The target is a recombinase family protein from a SAR202 cluster bacterium.

Target sequence: MKSYYACLDCAFVKYAPQPLQHLAVANKASKQGGEVSFYTLEDFDTLTNQGAAKSKLAEKPRVDGLIFFTIRQFFYGGLHMDFLQYILDQGYEVHFAREDISINTKEALDEMFPMIYSSYQLMQRDEPRDYWKPVWDDLDNIPDYKACHSLDTGRPSLNSK

Starting binder sequence: SRIAEILKRRIDKKDDFTVRQLKKILKQASELAKEEGDDLSAVAEFFAKKSEMSDEEFRKFFKKNAKALISLLEEMLNLGFGEKAREELLDLVR

In silico complex, binder last:
């Protein structure tokens, strides 16, 4: 049975609370013939650089791949296709639960890139400003650390377990 | 999405009408994205290329990518300028 690290999206919590994100990534893992061995969260400290995912790639024992809640996690702060390519170059599978996308090879990434880039373009137009505005304004104005780690209050930050 | 599941089921049963109508909607969406702005040029090109596939190539693509494609299409049509195409999509699944 394959094992996956799951990387959840703190910026999407208002629209898909963490329990729903957990369910979505667990379901995607099951569809791929595996299970989630560990859950982590990209919080606002790591949202734009995928720091939680990068930390997990350094850990042993090695997993078979990573499952992200949404491909939008690669669009924060730029289009992070270099990191996606790096994950594939290291021999990992990559999956996206919300979109039901699986990318296991460079060839699959090349084939899917037009769809990925289209999603990026739409996100630039359709970024939910009401959803993001309170958080991004706070970050720009030296936001409280607690506000950066919780979009809708009360949800504990996941450590990189 | 429910739309993607319904359309996938019909296309798996070799419904030629559904394939042709979905490709027509994708062509419409491509034209709308092209008119809307250059910042949607990849969206326009992507939808155009999918609408230009042969029916057999489209079935193969859709079998693998139904949820992703329909989600992308819904996101585009919800930008507030694709209301007619959005209604055609909803009518298709009824």
């Amino acid at each position: 049975m394959k094992s996956y690290y799951a990387c959840l999206d703190c910026a999407f919590v208002k629209y898909a609370p963490q329990p729903l994100q957990h369910l979505a990534v667990a379901n995607k893992a099951s569809k791929q013939g595996g299970e989630v061995s560990f859950y982590t969260l990209e919080d606002f400290d790591t949202l734009t650089n995928q720091g939680a995912a990068k930390s997990k790639l350094a850990e042993k024992p090695r997993v078979d791949g990573l499952i992200f809640f949404t491909i939008r996690q690669f669009f924060y702060g730029g289009l992070h296709m270099d990191f996606l390519q790096y994950i594939l170059d290291q021999g990992y599978e990559v999956h996206f639960a919300r979109e039901d996308i699986s990318i296991n090879t460079k060839e699959a990434l090349d084939e899917m890139f037009p769809m990925i880039y289209s999603s990026y373009q739409l996100m630039q137009r359709d970024e939910p400003r009401d959803y993001w505005k309170p958080v991004w304004d706070d970050l720009d104005n030296i936001p409280d650390y607690k506000a950066c780690h919780s979009l809708d209050t009360g949800r504990p930050s996941l450590n990189s377990k | 999405s429910r739309i993607a599941e319904i359309l996938k089921r019909r296309i798996d049963k070799k419904d030629d009408f559904t394939v042709r109508q979905l490709k027509k909607i994708l062509k419409q969406a491509s034209e709308l994205a092209k008119e809307e702005g250059d910042d949607l040029s990849a969206v326009a090109e992507f939808f155009a290329k999918k609408s230009e596939m042969s029916d057999e190539e489209f079935r193969k693509f859709f079998k693998k990518n139904a949820k992703a494609l329909i989600s992308l299409l819904e996101e585009m049509l919800n930008l507030g300028f694709g209301e007619k195409a959005r209604e055609e999509l909803l009518d298709l699944v009824r």

All structures and binding effects described here are computed, not measured, and may be mistaken.

## Mutant 1: A68K

In the starting design, the first parent, Ala68 of binder helix 4 rests against the target's Ile101 and Met115. A68K is predicted to destabilize the complex severely, leaving no reliable binding mode. A long, charged side chain probably cannot fit where a methyl group meets nonpolar residues.

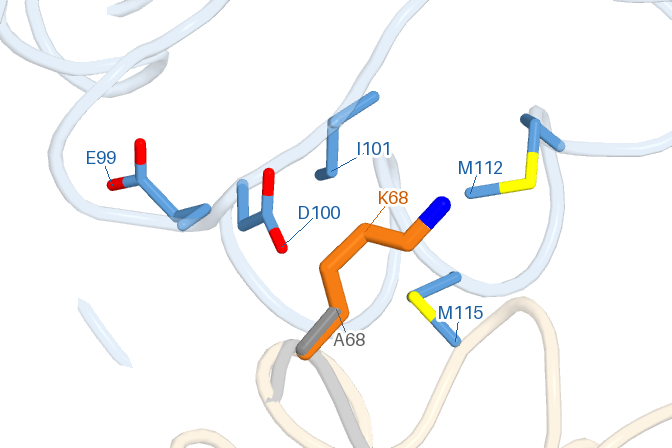
A68K overlaid on the parent's pose near target Ile101 and Met115, with the old side chain gray, the new one orange and target residues blue. Throughout, dashed lines are the polar contacts of just the one model drawn; the text counts only contacts that most of the models share.

## Mutant 2: D38E

D38E lengthens an acidic side chain in binder helix 3 that only grazes target Gln121. Predicted binding is essentially unchanged, and the parent stays. Glu38 is just as peripheral. Elsewhere, new contacts such as binder Leu40 with target Leu122 may offset the loss of binder Asp39's bonds to Gln121 and Arg125.

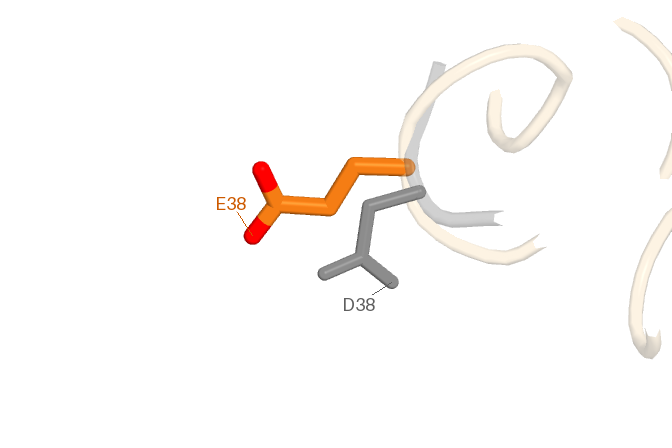
D38E, with no target residue near enough to be drawn.

## Mutant 3: A68I and M76K

These substitutions replace Ala68, beside target Ile101 and Met115, and Met76, which lies against target Leu122. Predicted binding is far weaker, and the mutant is dropped. No dependable pose emerges. Crowding at position 68 or a charge next to Leu122 could each be responsible.

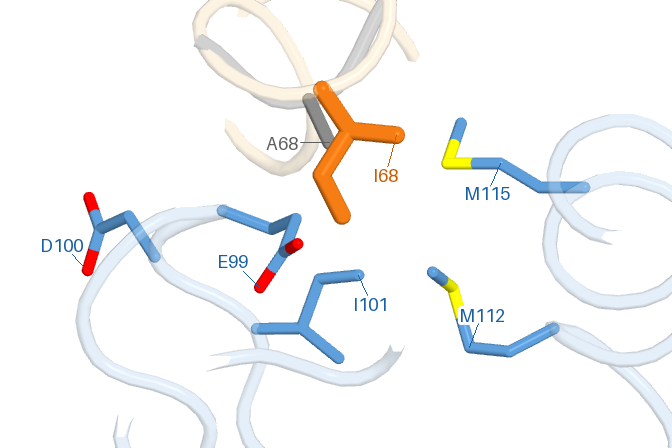
A68I overlaid on the parent's pose, near target Ile101 and Met115.

## Mutant 4: F46W and L72F

Phe46 in binder helix 3 covers target Pro114 and Met115, while Leu72 in helix 4 meets target Ser118, Ser119 and Leu122. Enlarging both is predicted to destabilize the complex greatly, so the parent is kept. The mutant cannot be placed with confidence. One or both larger rings may hold the binder's helices away from the target.

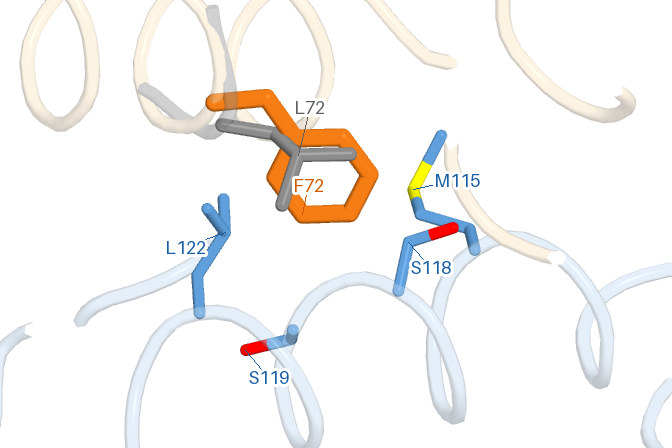
L72F overlaid on the parent's pose, beside target Met115, Ser118, Ser119 and Leu122.

## Mutant 5: F46Y and M76F

Here Phe46, on target Pro114 and Met115, gains a hydroxyl, and Met76, on target Leu122, becomes aromatic. The pair is predicted to stabilize the complex, and this mutant becomes the parent. Both new residues keep the old partners, although the pose shifts and binder Phe61 leaves Met115. A rigid phenyl ring may cover Leu122 better than flexible methionine, but either substitution could supply the gain.

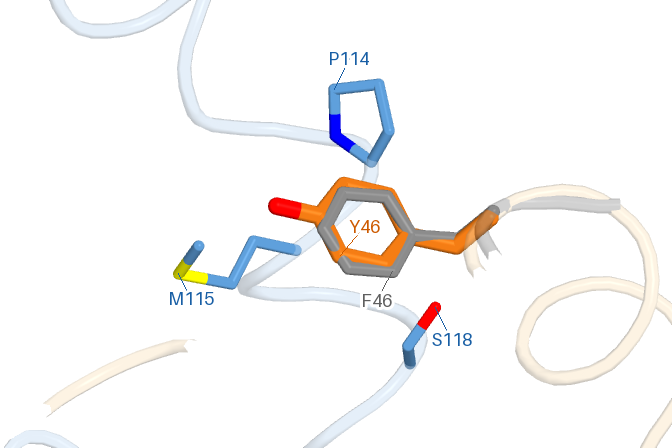
F46Y near target Pro114, Met115 and Ser118, with the old binder overlaid on the new pose.

## Mutant 6: E75D

Glu75 in binder helix 4 forms salt bridges with target Arg72 and Arg98. With E75D, predicted binding is stronger, and the substitution is carried forward. Asp75 keeps both bridges, and binder Lys67 now reaches target Glu99. Aspartate, shorter by a methylene, plausibly holds the same charge in place with less flexibility to lose on binding.

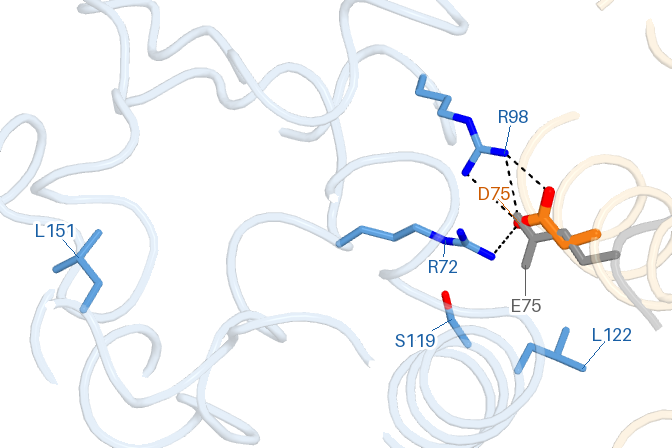
E75D with target Arg72 and Arg98.

## Mutant 7: K67Y

Binder Lys67 lies along Glu99 and Asp100 of the target. Exchanging it for tyrosine leaves predicted binding about the same, and lysine is retained. Tyr67 contacts the same residues, while binder Asp38 and Leu40 gain contacts with target Gln121 and Leu122. Despite the acidic neighbors, a positive charge seems unnecessary here.

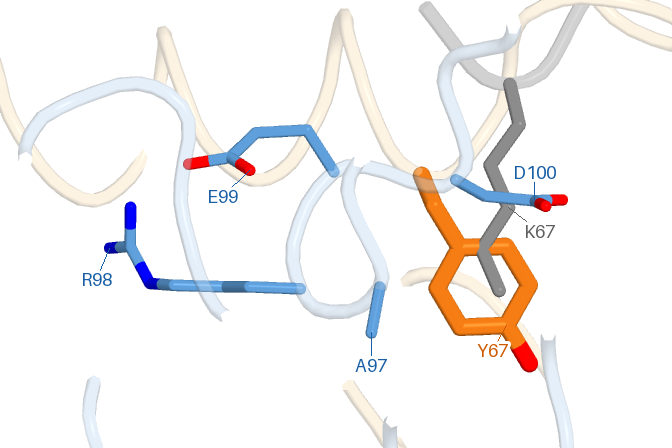
K67Y alongside target residues Ala97 to Asp100.

## Mutant 8: A68L

In the present parent, Ala68 touches target Ile101 and Met115 and makes a backbone-to-backbone hydrogen bond with target Glu99. A68L is predicted to destabilize the complex sharply and is discarded. Leu68 touches all of these residues, but the pose moves, the backbone bond disappears, and binder Asp75 loses its bridge to target Arg72. Since leucine is nonpolar, size is the likely problem: extra bulk appears to pry helix 4 from its polar partners.

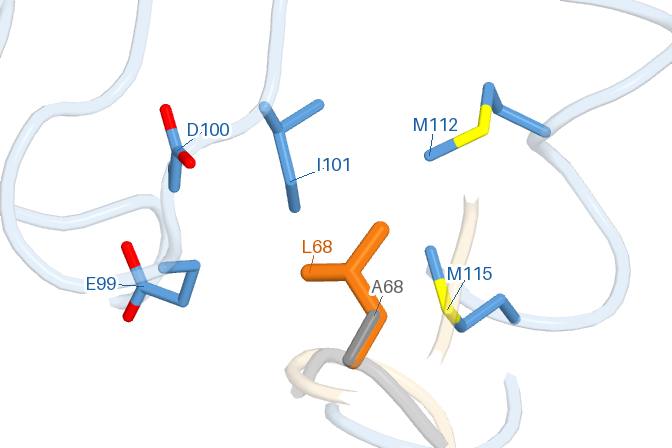
A68L near target Glu99, Ile101 and Met115, with the old binder overlaid on the new pose.

## Mutant 9: S41K and D75E

Binder Ser41 has a backbone hydrogen bond to target Gln121, and Asp75 bridges target Arg72 and Arg98. Predicted binding is weaker when both are replaced, so the parent stands. Lys41 preserves the backbone bond, whereas Glu75 pairs only with Arg72. This agrees with the earlier preference for aspartate, though the lysine may also contribute.

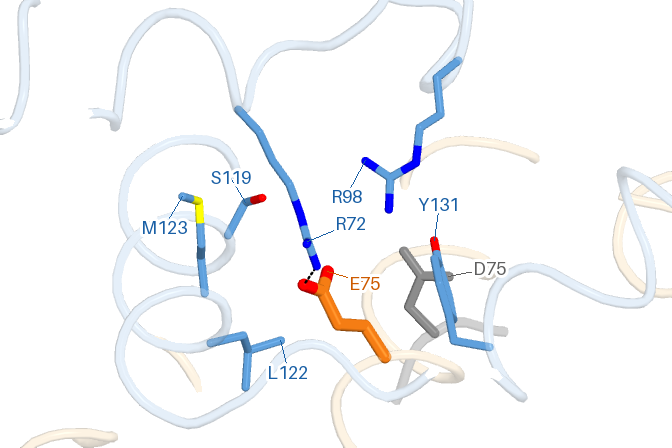
D75E with target Arg72 and Arg98.

## Mutant 10: E36K and A42S

Glu36 in binder helix 2 forms a salt bridge with target Arg125. Ala42 in helix 3 sits against target Tyr117 and Gln121, with backbone hydrogen bonds to Ser118 and Gln121. The double substitution has little effect on predicted binding and is not kept. Lys36 trades the salt bridge for a backbone hydrogen bond to Arg125, and Ser42 adds a hydrogen bond to Ser118 while keeping alanine's contacts. Binder Lys67 also leaves Glu99. The gains and losses may cancel.

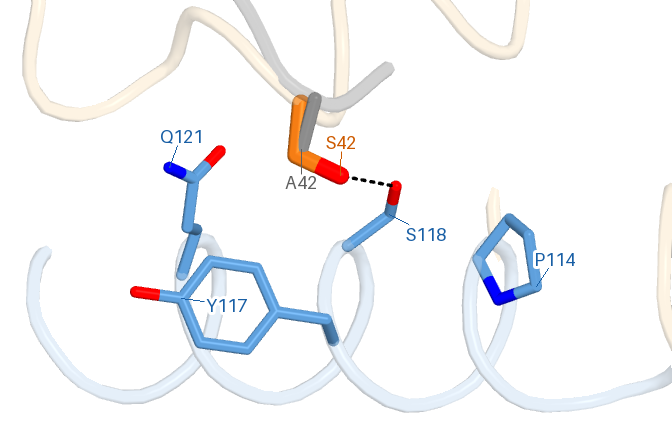
A42S among target Tyr117, Ser118 and Gln121.

## Mutant 11: V43H and Y46M

In binder helix 3, Val43 nestles against target Ser118 and Leu122 and bonds through its backbone to Gln121, while Tyr46 covers target Pro114 and Met115. Predicted binding is much weaker for this mutant, which is set aside. It finds no convincing pose. A larger, polar histidine may fit valine's site poorly, and methionine lacks a flat ring to lay on proline, but their effects cannot be separated.

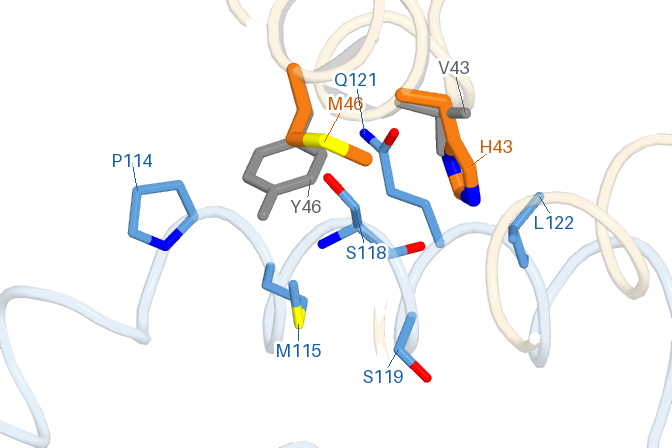
V43H and Y46M overlaid on the parent's pose, near target Pro114, Met115, Ser118 and Leu122.

## Mutant 12: K67Q and S71V

Binder Lys67 contacts target Glu99 and Asp100, and Ser71, a helical turn away, only skims Arg98 and Glu99. Together the substitutions are predicted to stabilize the complex, giving a new parent. Gln67 keeps lysine's contacts and adds a hydrogen bond to the backbone of target Arg98, and binder Asp38 gains a backbone bond to target Gln121. Val71 remains marginal. The glutamine amide may help secure the target loop, although neither substitution is tested alone.

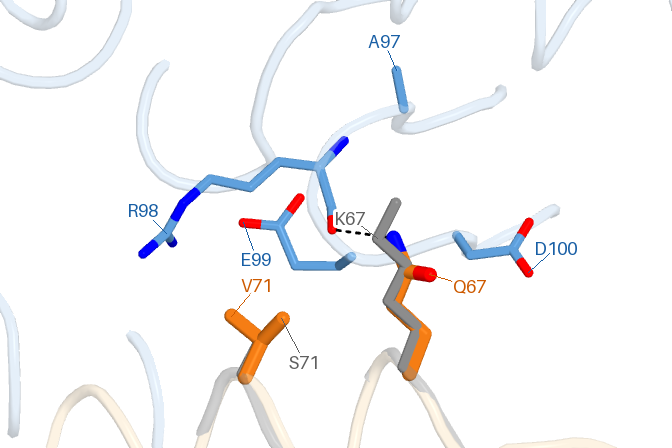
K67Q and S71V beside target residues Ala97 to Asp100.

## Mutant 13: N65D and L72I

Binder Asn65 brushes target Met112, and Leu72 lies on target Ser118, Ser119 and Leu122. The mutant is predicted neither to stabilize nor to destabilize the complex appreciably, and the parent remains. Asp65 stays at the fringe, while Ile72 exchanges Ser118 for Met115. In the shifted pose, binder Val71 settles onto target Arg98 and Glu99, and Ala68 leaves Ile101. Position 72 apparently tolerates another aliphatic residue of equal size.

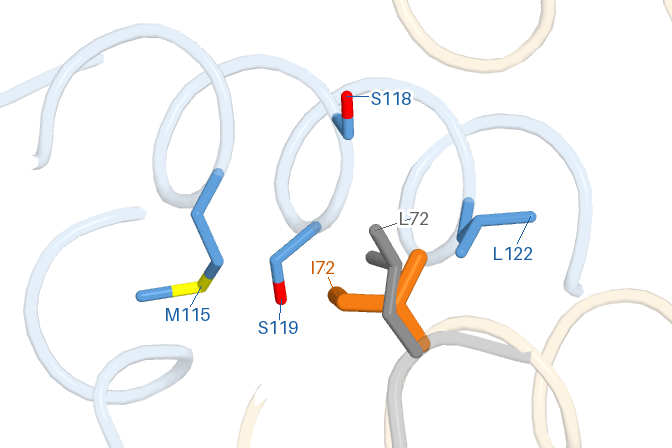
L72I among target Met115, Ser118, Ser119 and Leu122.

## Mutant 14: A68V and L72A

This mutant enlarges Ala68, next to target Glu99, Ile101 and Met115, and trims Leu72, which meets target Ser118, Ser119 and Leu122. Predicted binding is weaker, and neither substitution is adopted. Val68 keeps the backbone bond to Glu99, but Ala72 loses the serines and scarcely reaches Leu122. The vacated space is a likely cost, and valine's added bulk may be another.

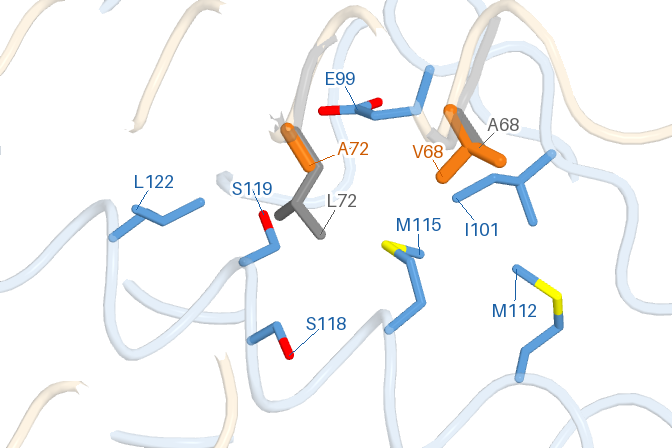
A68V and L72A facing target Glu99, Ile101, Met115 and Leu122.

## Mutant 15: V71W and F81W

Binder Val71 lightly touches target Arg98 and Glu99, and Phe81, in a binder loop, rests on target Arg125. Tryptophan at both sites is predicted to destabilize the complex, so the parent is retained. Trp71 lies against Arg98 and hydrogen-bonds to its backbone, but Trp81 largely loses Arg125. That loss may outweigh the new contacts, though the contacts alone do not settle the cause.

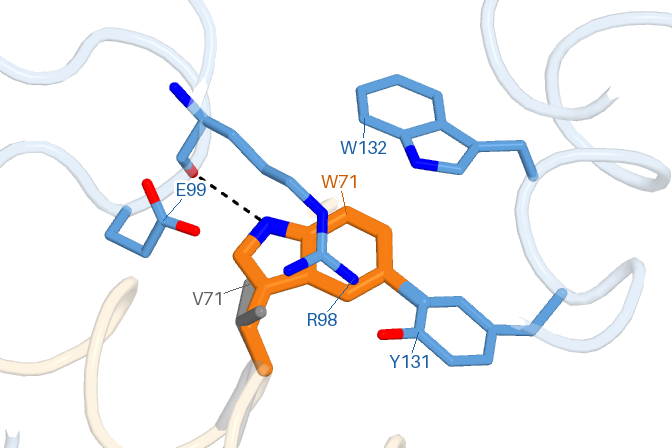
V71W near target Arg98 and Glu99, with the old binder overlaid on the new pose.

## The final design

Mutant 12 is the best design overall, carrying F46Y, K67Q, S71V, E75D and M76F. Its interface is modelled with confidence, and its predicted binding is far stronger than that of the starting design.

Final binder sequence: SRIAEILKRRIDKKDDFTVRQLKKILKQASELAKEEGDDLSAVAEYFAKKSEMSDEEFRKFFKKNAQALIVLLEDFLNLGFGEKAREELLDLVR

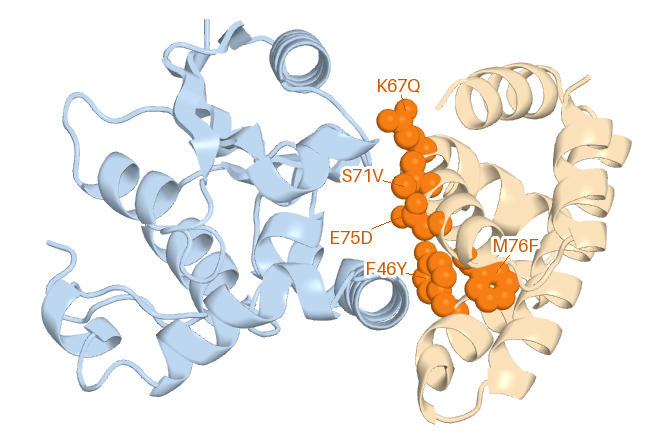
The final complex, with the target pale blue, the binder pale orange and side chains that differ from the start as orange spheres.

## What the target wants from a binder

The predictions favor close, mostly nonpolar packing from binder helices 3 and 4 along the target's surface from Pro114 to Leu122. The best combination has small residues at 42 and 43, tyrosine at 46 over Pro114 and Met115, leucine or isoleucine at 72, and phenylalanine at 76 on Leu122. Most of these preferences come from paired substitutions and are tentative.

Polar contacts flank this core. At one edge, the predictions favor aspartate at 75 for target Arg72 and Arg98, and glutamine at 67, tested together with valine at 71, for the Arg98 backbone. At the other, binder backbone groups around positions 38 to 43 bond to Gln121, while Glu36, Asp39, Leu79 and Phe81 surround Arg125.

The clearest thing to avoid is bulk at position 68, where every mutant with a residue larger than alanine has weaker predicted binding. Mutants that place charged or polar residues on Leu122, greatly change the size of residue 72, or put tryptophan or methionine at 46 also fare poorly. Added contacts do not guarantee stronger predicted binding, especially when they come at the expense of existing ones.